Mutations of an antibody Fv modelled against the bacterial protein Lmo1659

The starting design was an antibody Fv with these variable domains: VH: QVQLVQSGAEVKKPGSSVKVSCKASGGTLRNSQVHWVRQAPGQGLEWMGIIRVKDGITYYNQRFKGRVTITADESTSTAYMELSSLRSEDTAVYYCARSKILGETGRGLDVWGQGTLVTVSS VL: DIVMTQTPLSLSVTPGQPASISCRSSQSLLDEDGDTYLHWYLQKPGQSPQLLIYEASNRFSGVPDRFSGSGSGTDFTLKISRVEAEDVGVYYCMQSVQLPITFGQGTKLEIK

Its target, Lmo1659, had this sequence: MITYYFNNKADDKGRHEVHERTCRYLPENKTEIGVFSSCQDAIRQAKLQHFQKEFDGCFWCSRSCHKG

Predicted starting complex, target first:
Amino acid sequence: MITYYFNNKADDKGRHEVHERTCRYLPENKTEIGVFSSCQDAIRQAKLQHFQKEFDGCFWCSRSCHKG
Amino acid sequence: QVQLVQSGAEVKKPGSSVKVSCKASGGTLRNSQVHWVRQAPGQGLEWMGIIRVKDGITYYNQRFKGRVTITADESTSTAYMELSSLRSEDTAVYYCARSKILGETGRGLDVWGQGTLVTVSS
Amino acid sequence: DIVMTQTPLSLSVTPGQPASISCRSSQSLLDEDGDTYLHWYLQKPGQSPQLLIYEASNRFSGVPDRFSGSGSGTDFTLKISRVEAEDVGVYYCMQSVQLPITFGQGTKLEIK
């Protein structure tokens, strides 16, 4: 299990990128989601806490949740 | 562009339920959030709740105390709002409205239905 | 809940003159994404509301440039540089920074 974060700024498609704590591309301006065993679980929780935001997995650290 | 077309006016007795439909034409609701907003005669706008059409997740205004149920059918591009245990103070025009993914209209309600009058009288 | 307070609640304007409507929120409308989620709507008589301004200052498609929005944090203003007869109706501010979404009470604009 590892801590997950999302970028405070959305990308061009209105999605907030989700990263593991150890990701090389972890942003300075981020919000902590919590500790999870998968990016899927982290994104589920992020949607509940930040209902009006959309999320995407980081291409590098959360590839199974990445949509582009 | 997308238009939201709502079901017709209804007259209901206290204690009954009403279900209002909101169908998108000229587009889809897939990447949209659908809001329900009501307006009592001569009054302002009151937000009732929201559904994320893609994943079906909902949030309801606590002022309705579990009387509101919002659903969506992505295949027909139709959202629904059901209000139960109707009271005379629920007499209002009920609007559906949509918001899109961030970056286009910034969570603004950019398309509104024409409204559905629900009259609750004994 | 974030309380949205509009002033004035009623405004009577001579055609061609400017109008200004204030909206104040009980909490900041700045999100962690750096954007401010304050929107303005016009409800013309007998019609559904229509979006005018989103994110405090962005005009929605098709909205005349005589409408402008400004403000940040908790204080916001909608301005109409020269009021026209078609501008008659009730103006609402709305916050969407957090749920539940809340509206101001409305400001009725009339032509005198």

Heavy and light chain residues carry the prefixes H: and L:, target residues carry none, and numbering is sequential along each chain. Initially, H:I50, H:I57, H:Y59 and L:L99 gathered around the exposed target loop residue F51. H:R52 hydrogen-bonded to that loop's backbone and paired with E54, while further salt bridges joined H:D55 to K47, and both L:E32 and L:D33 to K53. All structures and outcomes here were computed, and none was tested experimentally.

1. H:Q33W came out behind the starting design in the prediction. This CDR-H1 glutamine had only grazed F51 and Q52. The mutant could not be placed reliably, possibly because tryptophan was too large for the space beside the loop.

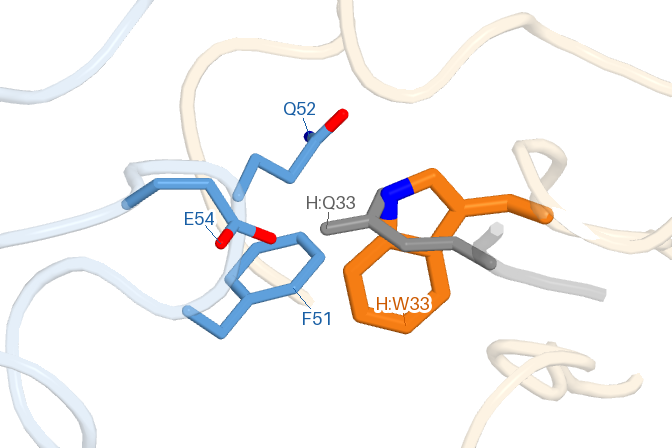
H:Q33W near F51, Q52 and E54, with the old side chain gray, the new one orange and target residues blue. Dashes in these pictures mark polar contacts in a single prediction; some don't hold up in repeat predictions, and the text doesn't count them.

2. H:D55I with L:S96D also fell behind. Isoleucine removed the CDR-H2 charge that paired with K47, while aspartate put a charge in CDR-L3 where serine had brushed Q52. Either could have been costly, and no dependable pose emerged.

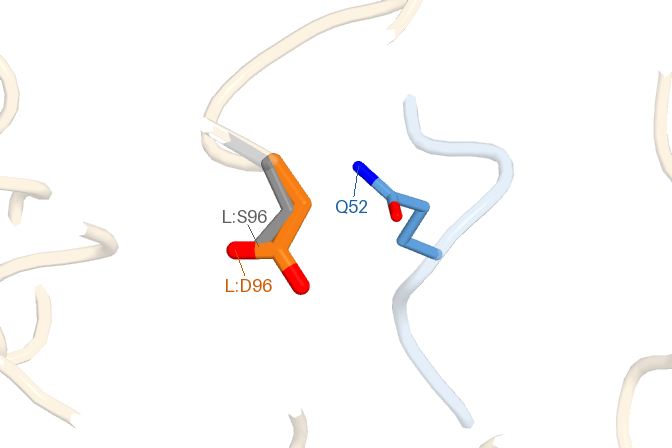
L:S96D near Q52, with the mutant laid onto the earlier design's pose.

3. H:R52H with L:Q98Y finished about level with the start and was not kept. Histidine in CDR-H2 gave up arginine's backbone hydrogen bonds and salt bridge, but still lay against F51 and hydrogen-bonded to E54. Removing a positive charge near K47 may have offset the losses. Neither residue at L:98 made lasting target contact.

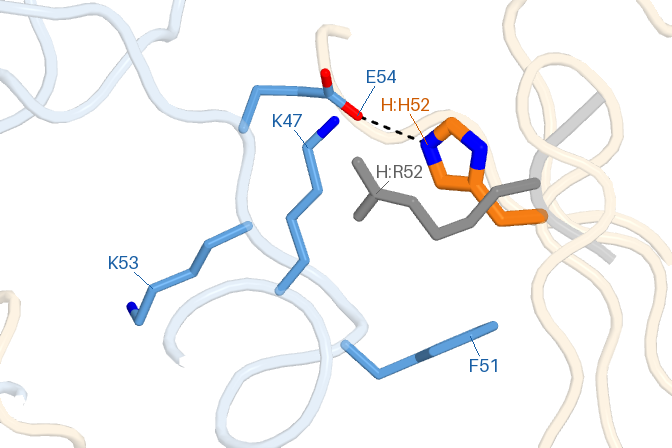
H:R52H with K47, F51, K53 and E54.

4. The prediction put H:R52Y with L:Q98L behind the start. The mutant's pose was uncertain. Since L:Q98 had made no stable contact, the likelier cause was tyrosine, whose larger ring may not have fitted where histidine had.

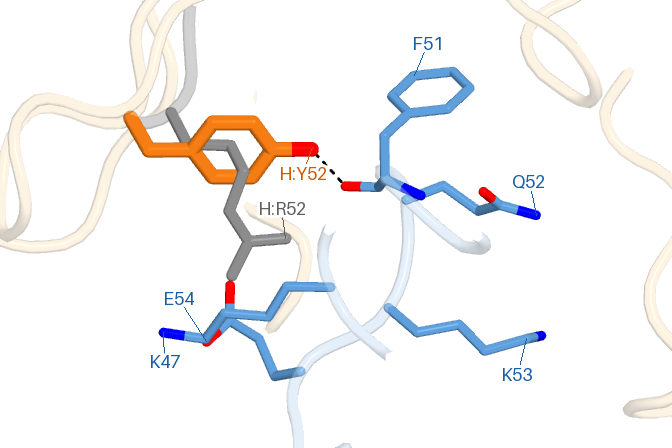
H:R52Y with K47, F51, Q52, K53 and E54.

5. H:I57L came out ahead and became the best design so far. Isoleucine in CDR-H2 had rested on F51, whereas leucine also reached K47 and L48 on the adjoining helix. Moving the branch point outward probably let the same hydrophobic volume cover more of the target.

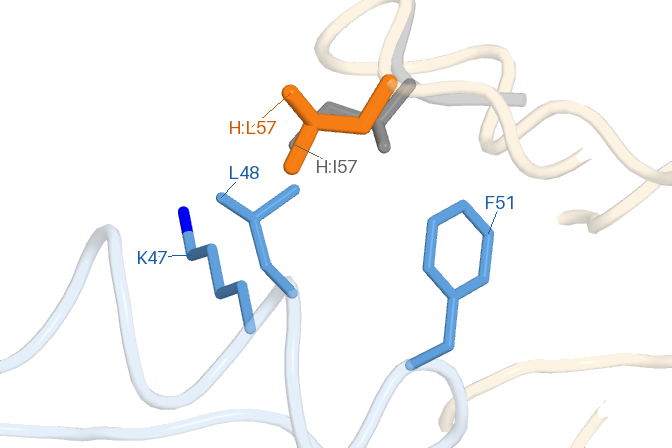
H:I57L with K47, L48 and F51.

6. H:D55P with H:R107K trailed the H:I57L design. Proline lost the salt bridge to K47, while lysine in CDR-H3 sat against Q52 and near K53, much as arginine had. That pointed toward the proline, although light chain hydrogen bonds to target H50 and Q52 also disappeared.

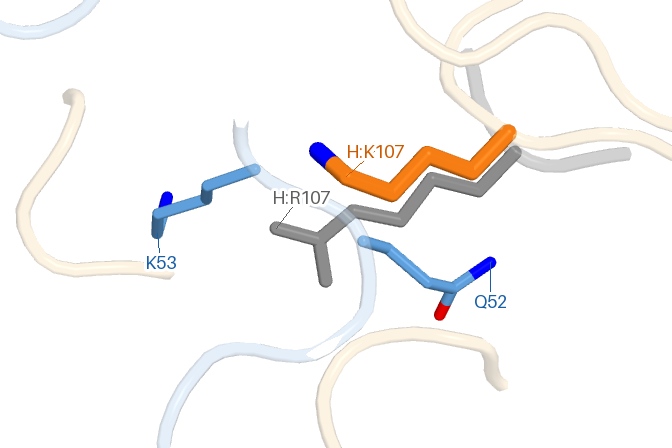
H:R107K with Q52 and K53.

7. H:I50V with H:Y59M made little difference to the prediction and was set aside. Both CDR-H2 positions still contacted F51, suggesting that other nonpolar side chains could serve around this ring.

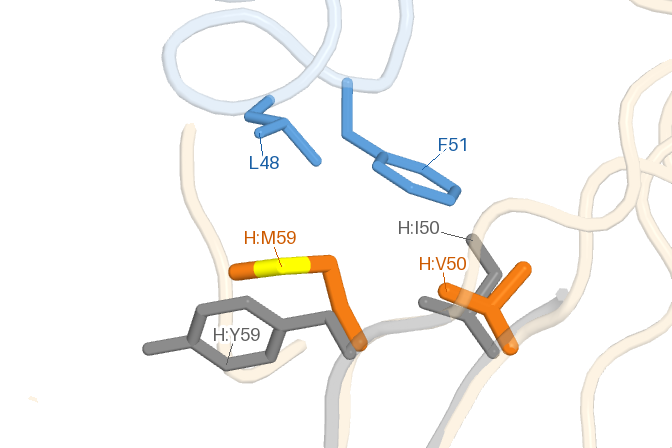
H:Y59M and H:I50V with L48 and F51.

8. H:T58M with H:R107G roughly tied with the best design so far, which was retained. Position H:58 stayed peripheral. Glycine surrendered most contact with Q52 but removed a like charge near K53. As the pose shifted, H:L57 and H:Y59 left F51, while H:Q33 met it and H:K54 paired with E54, so gains and losses may have cancelled.

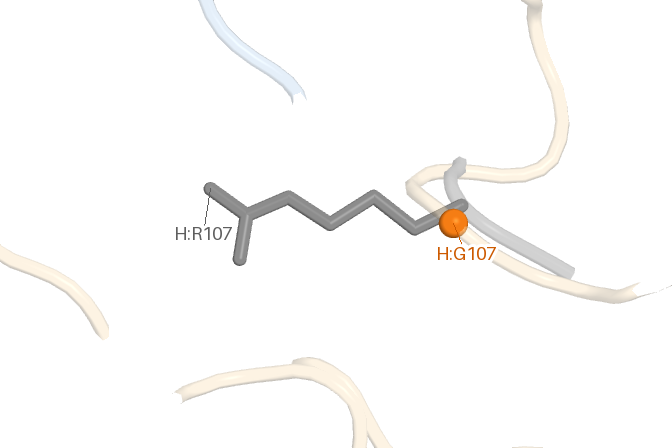
H:R107G, with the old binder laid onto the new pose and no target residue close enough to draw.

9. H:T58F likewise came out level and was not adopted. Phenylalanine only skimmed F51, as threonine had, so this CDR-H2 side chain seemed to contribute little.

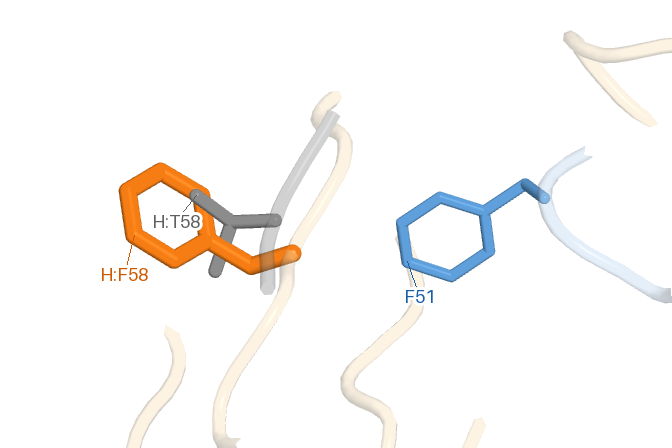
H:T58F with F51.

10. H:L57H with L:D33I fell far behind. A polar ring replaced the leucine lying against K47, L48 and F51, and CDR-L1 lost the acid that paired with K53. No reliable pose was found, and the two effects could not be separated.

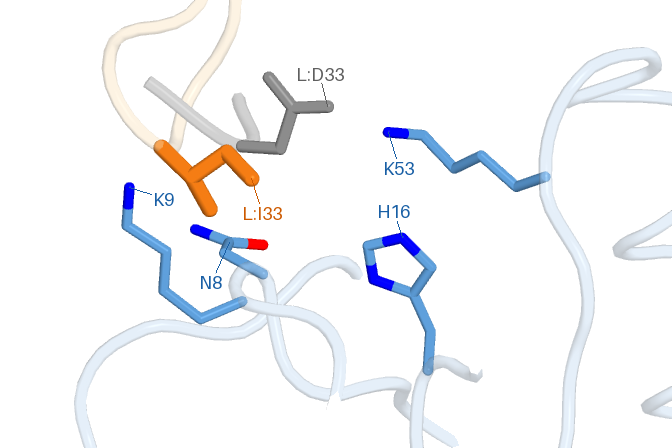
L:D33I near N8, K9, H16 and K53, with the mutant laid onto the earlier design's pose.

11. H:I101H with L:E32Y came out behind in the prediction. The CDR-H3 isoleucine had leaned on E54, and the CDR-L1 glutamate had contacted N8 and K53 and hydrogen-bonded to target H50. Aromatic rings may have suited either site poorly, but the mutant's placement was too uncertain to tell.

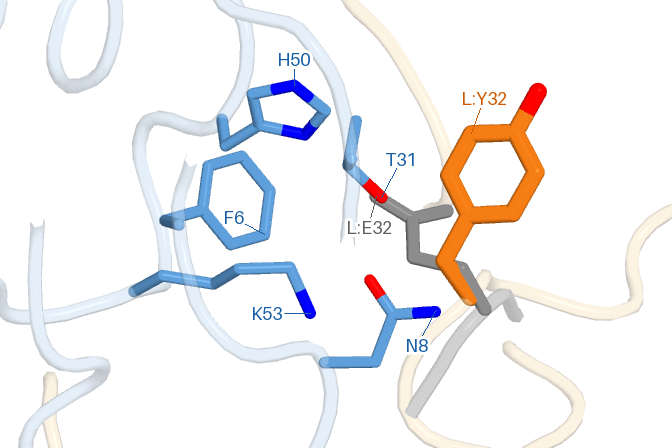
L:E32Y with target F6, N8, T31, H50 and K53.

12. H:L102N came out far ahead and joined H:I57L in the best design so far. Leucine in CDR-H3 had simply rested against G14 and E54. Asparagine hydrogen-bonded to the backbone of G14, and its own backbone bonded to that of Q52. The Fv shifted, bringing H:Q33 and H:H35 onto F51 in place of H:L57 and H:Y59, and parting H:R107 from the like charge of K53. A small amide able to satisfy exposed backbone probably favored this arrangement.

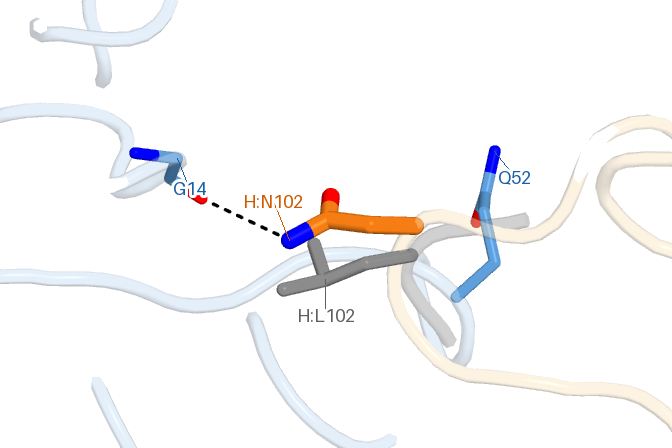
H:L102N near G14 and Q52, with the old binder laid onto the new pose.

13. Against this new best design, L:L99V finished behind. The CDR-L3 leucine had reached F51, but valine only brushed L48 and Q49, apparently being too short to fill the space.

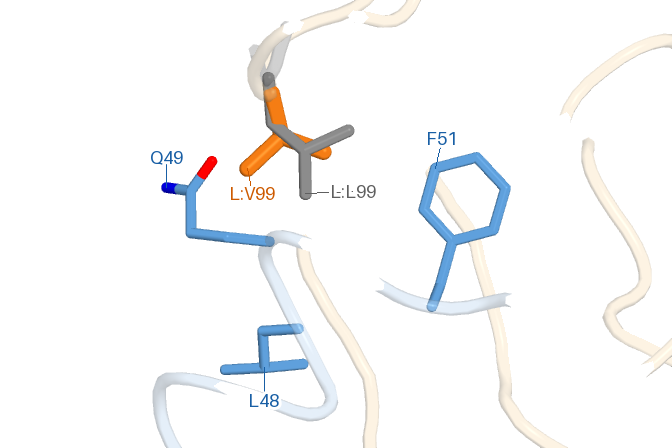
L:L99V with L48, Q49 and F51.

14. H:Q33N with H:D55E moved ahead in the prediction, and both mutations were carried forward. Asparagine preserved glutamine's packing and hydrogen bond with F51. Glutamate kept the K47 salt bridge and added packing against that lysine, plausibly through its extra length, though it remained near the like charge of E54. H:R52 gained a hydrogen bond to the K47 backbone and moved clear of its charge, while ceasing to pack against F51. Neither mutation was tested alone.

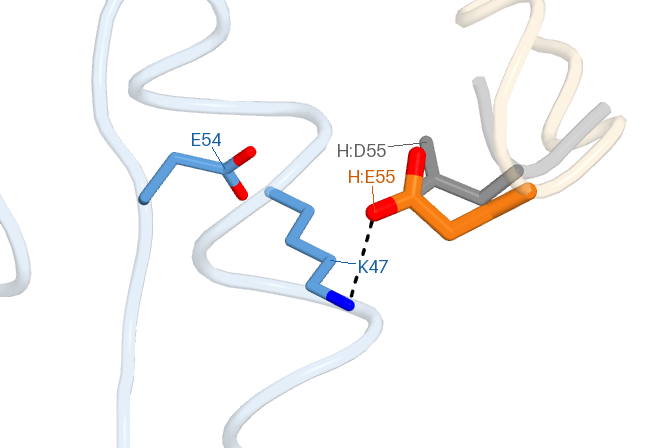
H:D55E with K47 and E54.

15. H:I101N landed far behind the best design so far. Where isoleucine had pressed against E54, asparagine hydrogen-bonded to it and to the F51 backbone. However, the pose shifted, and H:N33 and H:H35 lost their hold on F51. The new polar contacts seem to have come at the expense of a better overall fit.

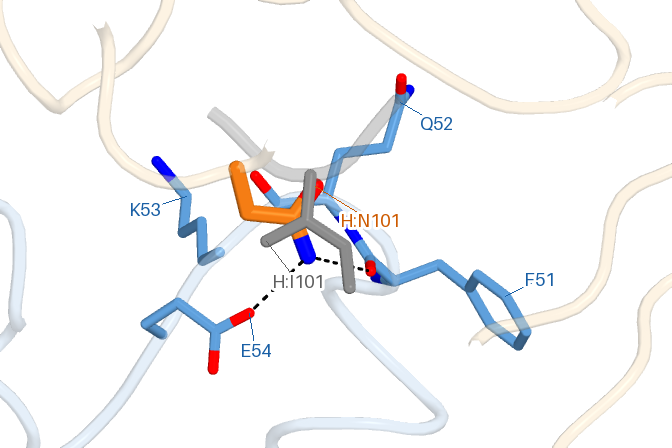
H:I101N with F51, Q52, K53 and E54.

16. L:L99V, retried with H:Q33N and H:D55E present, again came out behind. Leucine now lay against L48, which valine scarcely reached, and H:R52 lost its bond to the K47 backbone. The repeat supported a need for leucine's length.

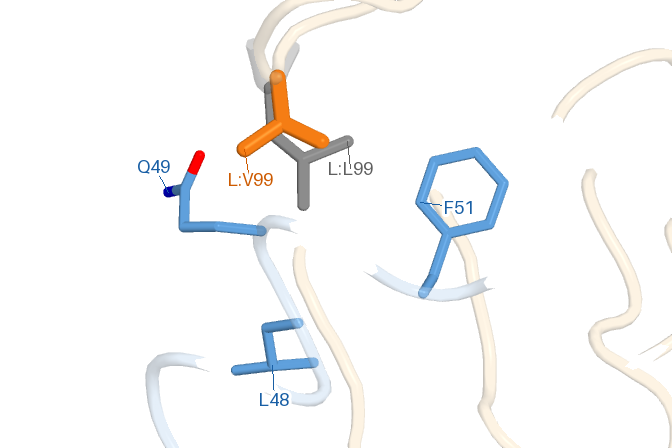
L:L99V in the later design, with L48, Q49 and F51.

17. The prediction placed H:N102A far behind. Alanine still touched G14, but the hydrogen bonds to G14 and Q52 were gone. The Fv shifted, with H:L57 returning to F51 and H:H35 leaving it. Since both leucine and alanine fared much worse than asparagine, the amide probably mattered more than reduced size.

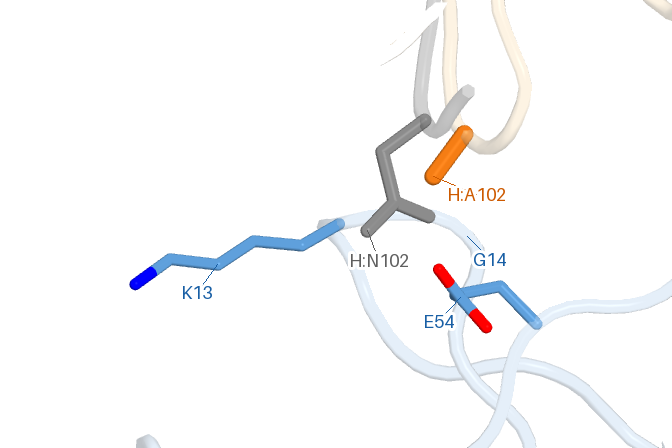
H:N102A near K13, G14 and E54, with the old binder laid onto the new pose.

18. H:R107V with L:Y37W also came out far behind. Arginine had by now been hydrogen-bonding to target H50, Q52 and the Q49 backbone, whereas valine kept only the packing against F51 and Q52. Tryptophan in CDR-L1 lost tyrosine's hydrogen bond to Q52. Removing this arginine had been tolerated in mutant 8, so it may have gained importance in the later pose, although L:Y37W could also explain the drop.

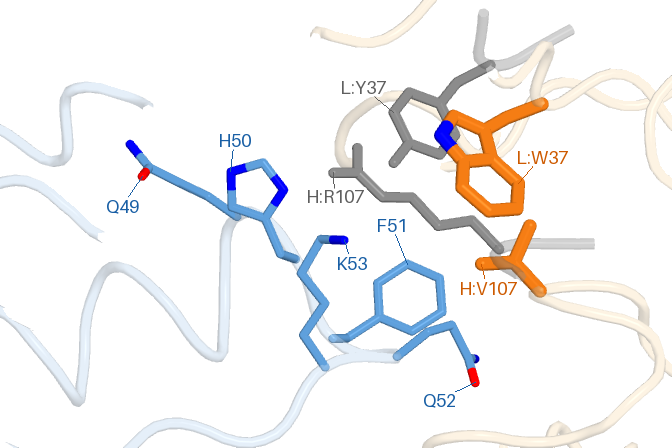
H:R107V and L:Y37W with target Q49, H50, F51, Q52 and K53.

The best design overall was mutant 14, carrying H:Q33N, H:D55E, H:I57L and H:L102N. It came out far ahead of the start in the prediction, with a confidently modelled interface.

Its sequence was: VH: QVQLVQSGAEVKKPGSSVKVSCKASGGTLRNSNVHWVRQAPGQGLEWMGIIRVKEGLTYYNQRFKGRVTITADESTSTAYMELSSLRSEDTAVYYCARSKINGETGRGLDVWGQGTLVTVSS VL: DIVMTQTPLSLSVTPGQPASISCRSSQSLLDEDGDTYLHWYLQKPGQSPQLLIYEASNRFSGVPDRFSGSGSGTDFTLKISRVEAEDVGVYYCMQSVQLPITFGQGTKLEIK

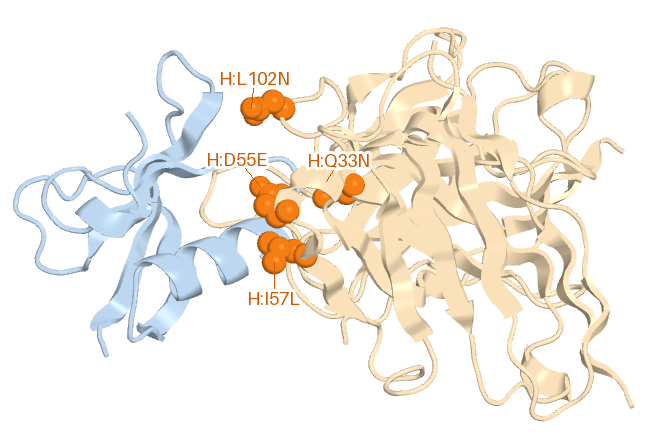
The final complex, with the target pale blue, the binder pale orange and side chains that differ from the start as orange spheres.

The predictions favored a binder that surrounded F51 and hydrogen-bonded to the target backbone nearby. The clearest preference was asparagine at H:102, engaging G14 and Q52, next to a nonpolar isoleucine at H:101. Leucines at H:57 and L:99 covered the helix around L48. Asparagine at H:33, against F51, and glutamate at H:55, against K47, were favored as a pair. With less direct support, the predictions also favored an acid at L:33 for K53 and hydrogen-bonding side chains at H:107 and L:37 for Q52. H:R52 tied the target backbone to E54, though histidine was tolerated in the starting pose.

The predictions argued against tryptophan at H:33, a shorter side chain at L:99, asparagine at H:101 and loss of the amide at H:102. Every double mutant that removed an acid facing K47 or K53 also fell behind. Added hydrogen bonds appeared to help only when F51 stayed well enclosed.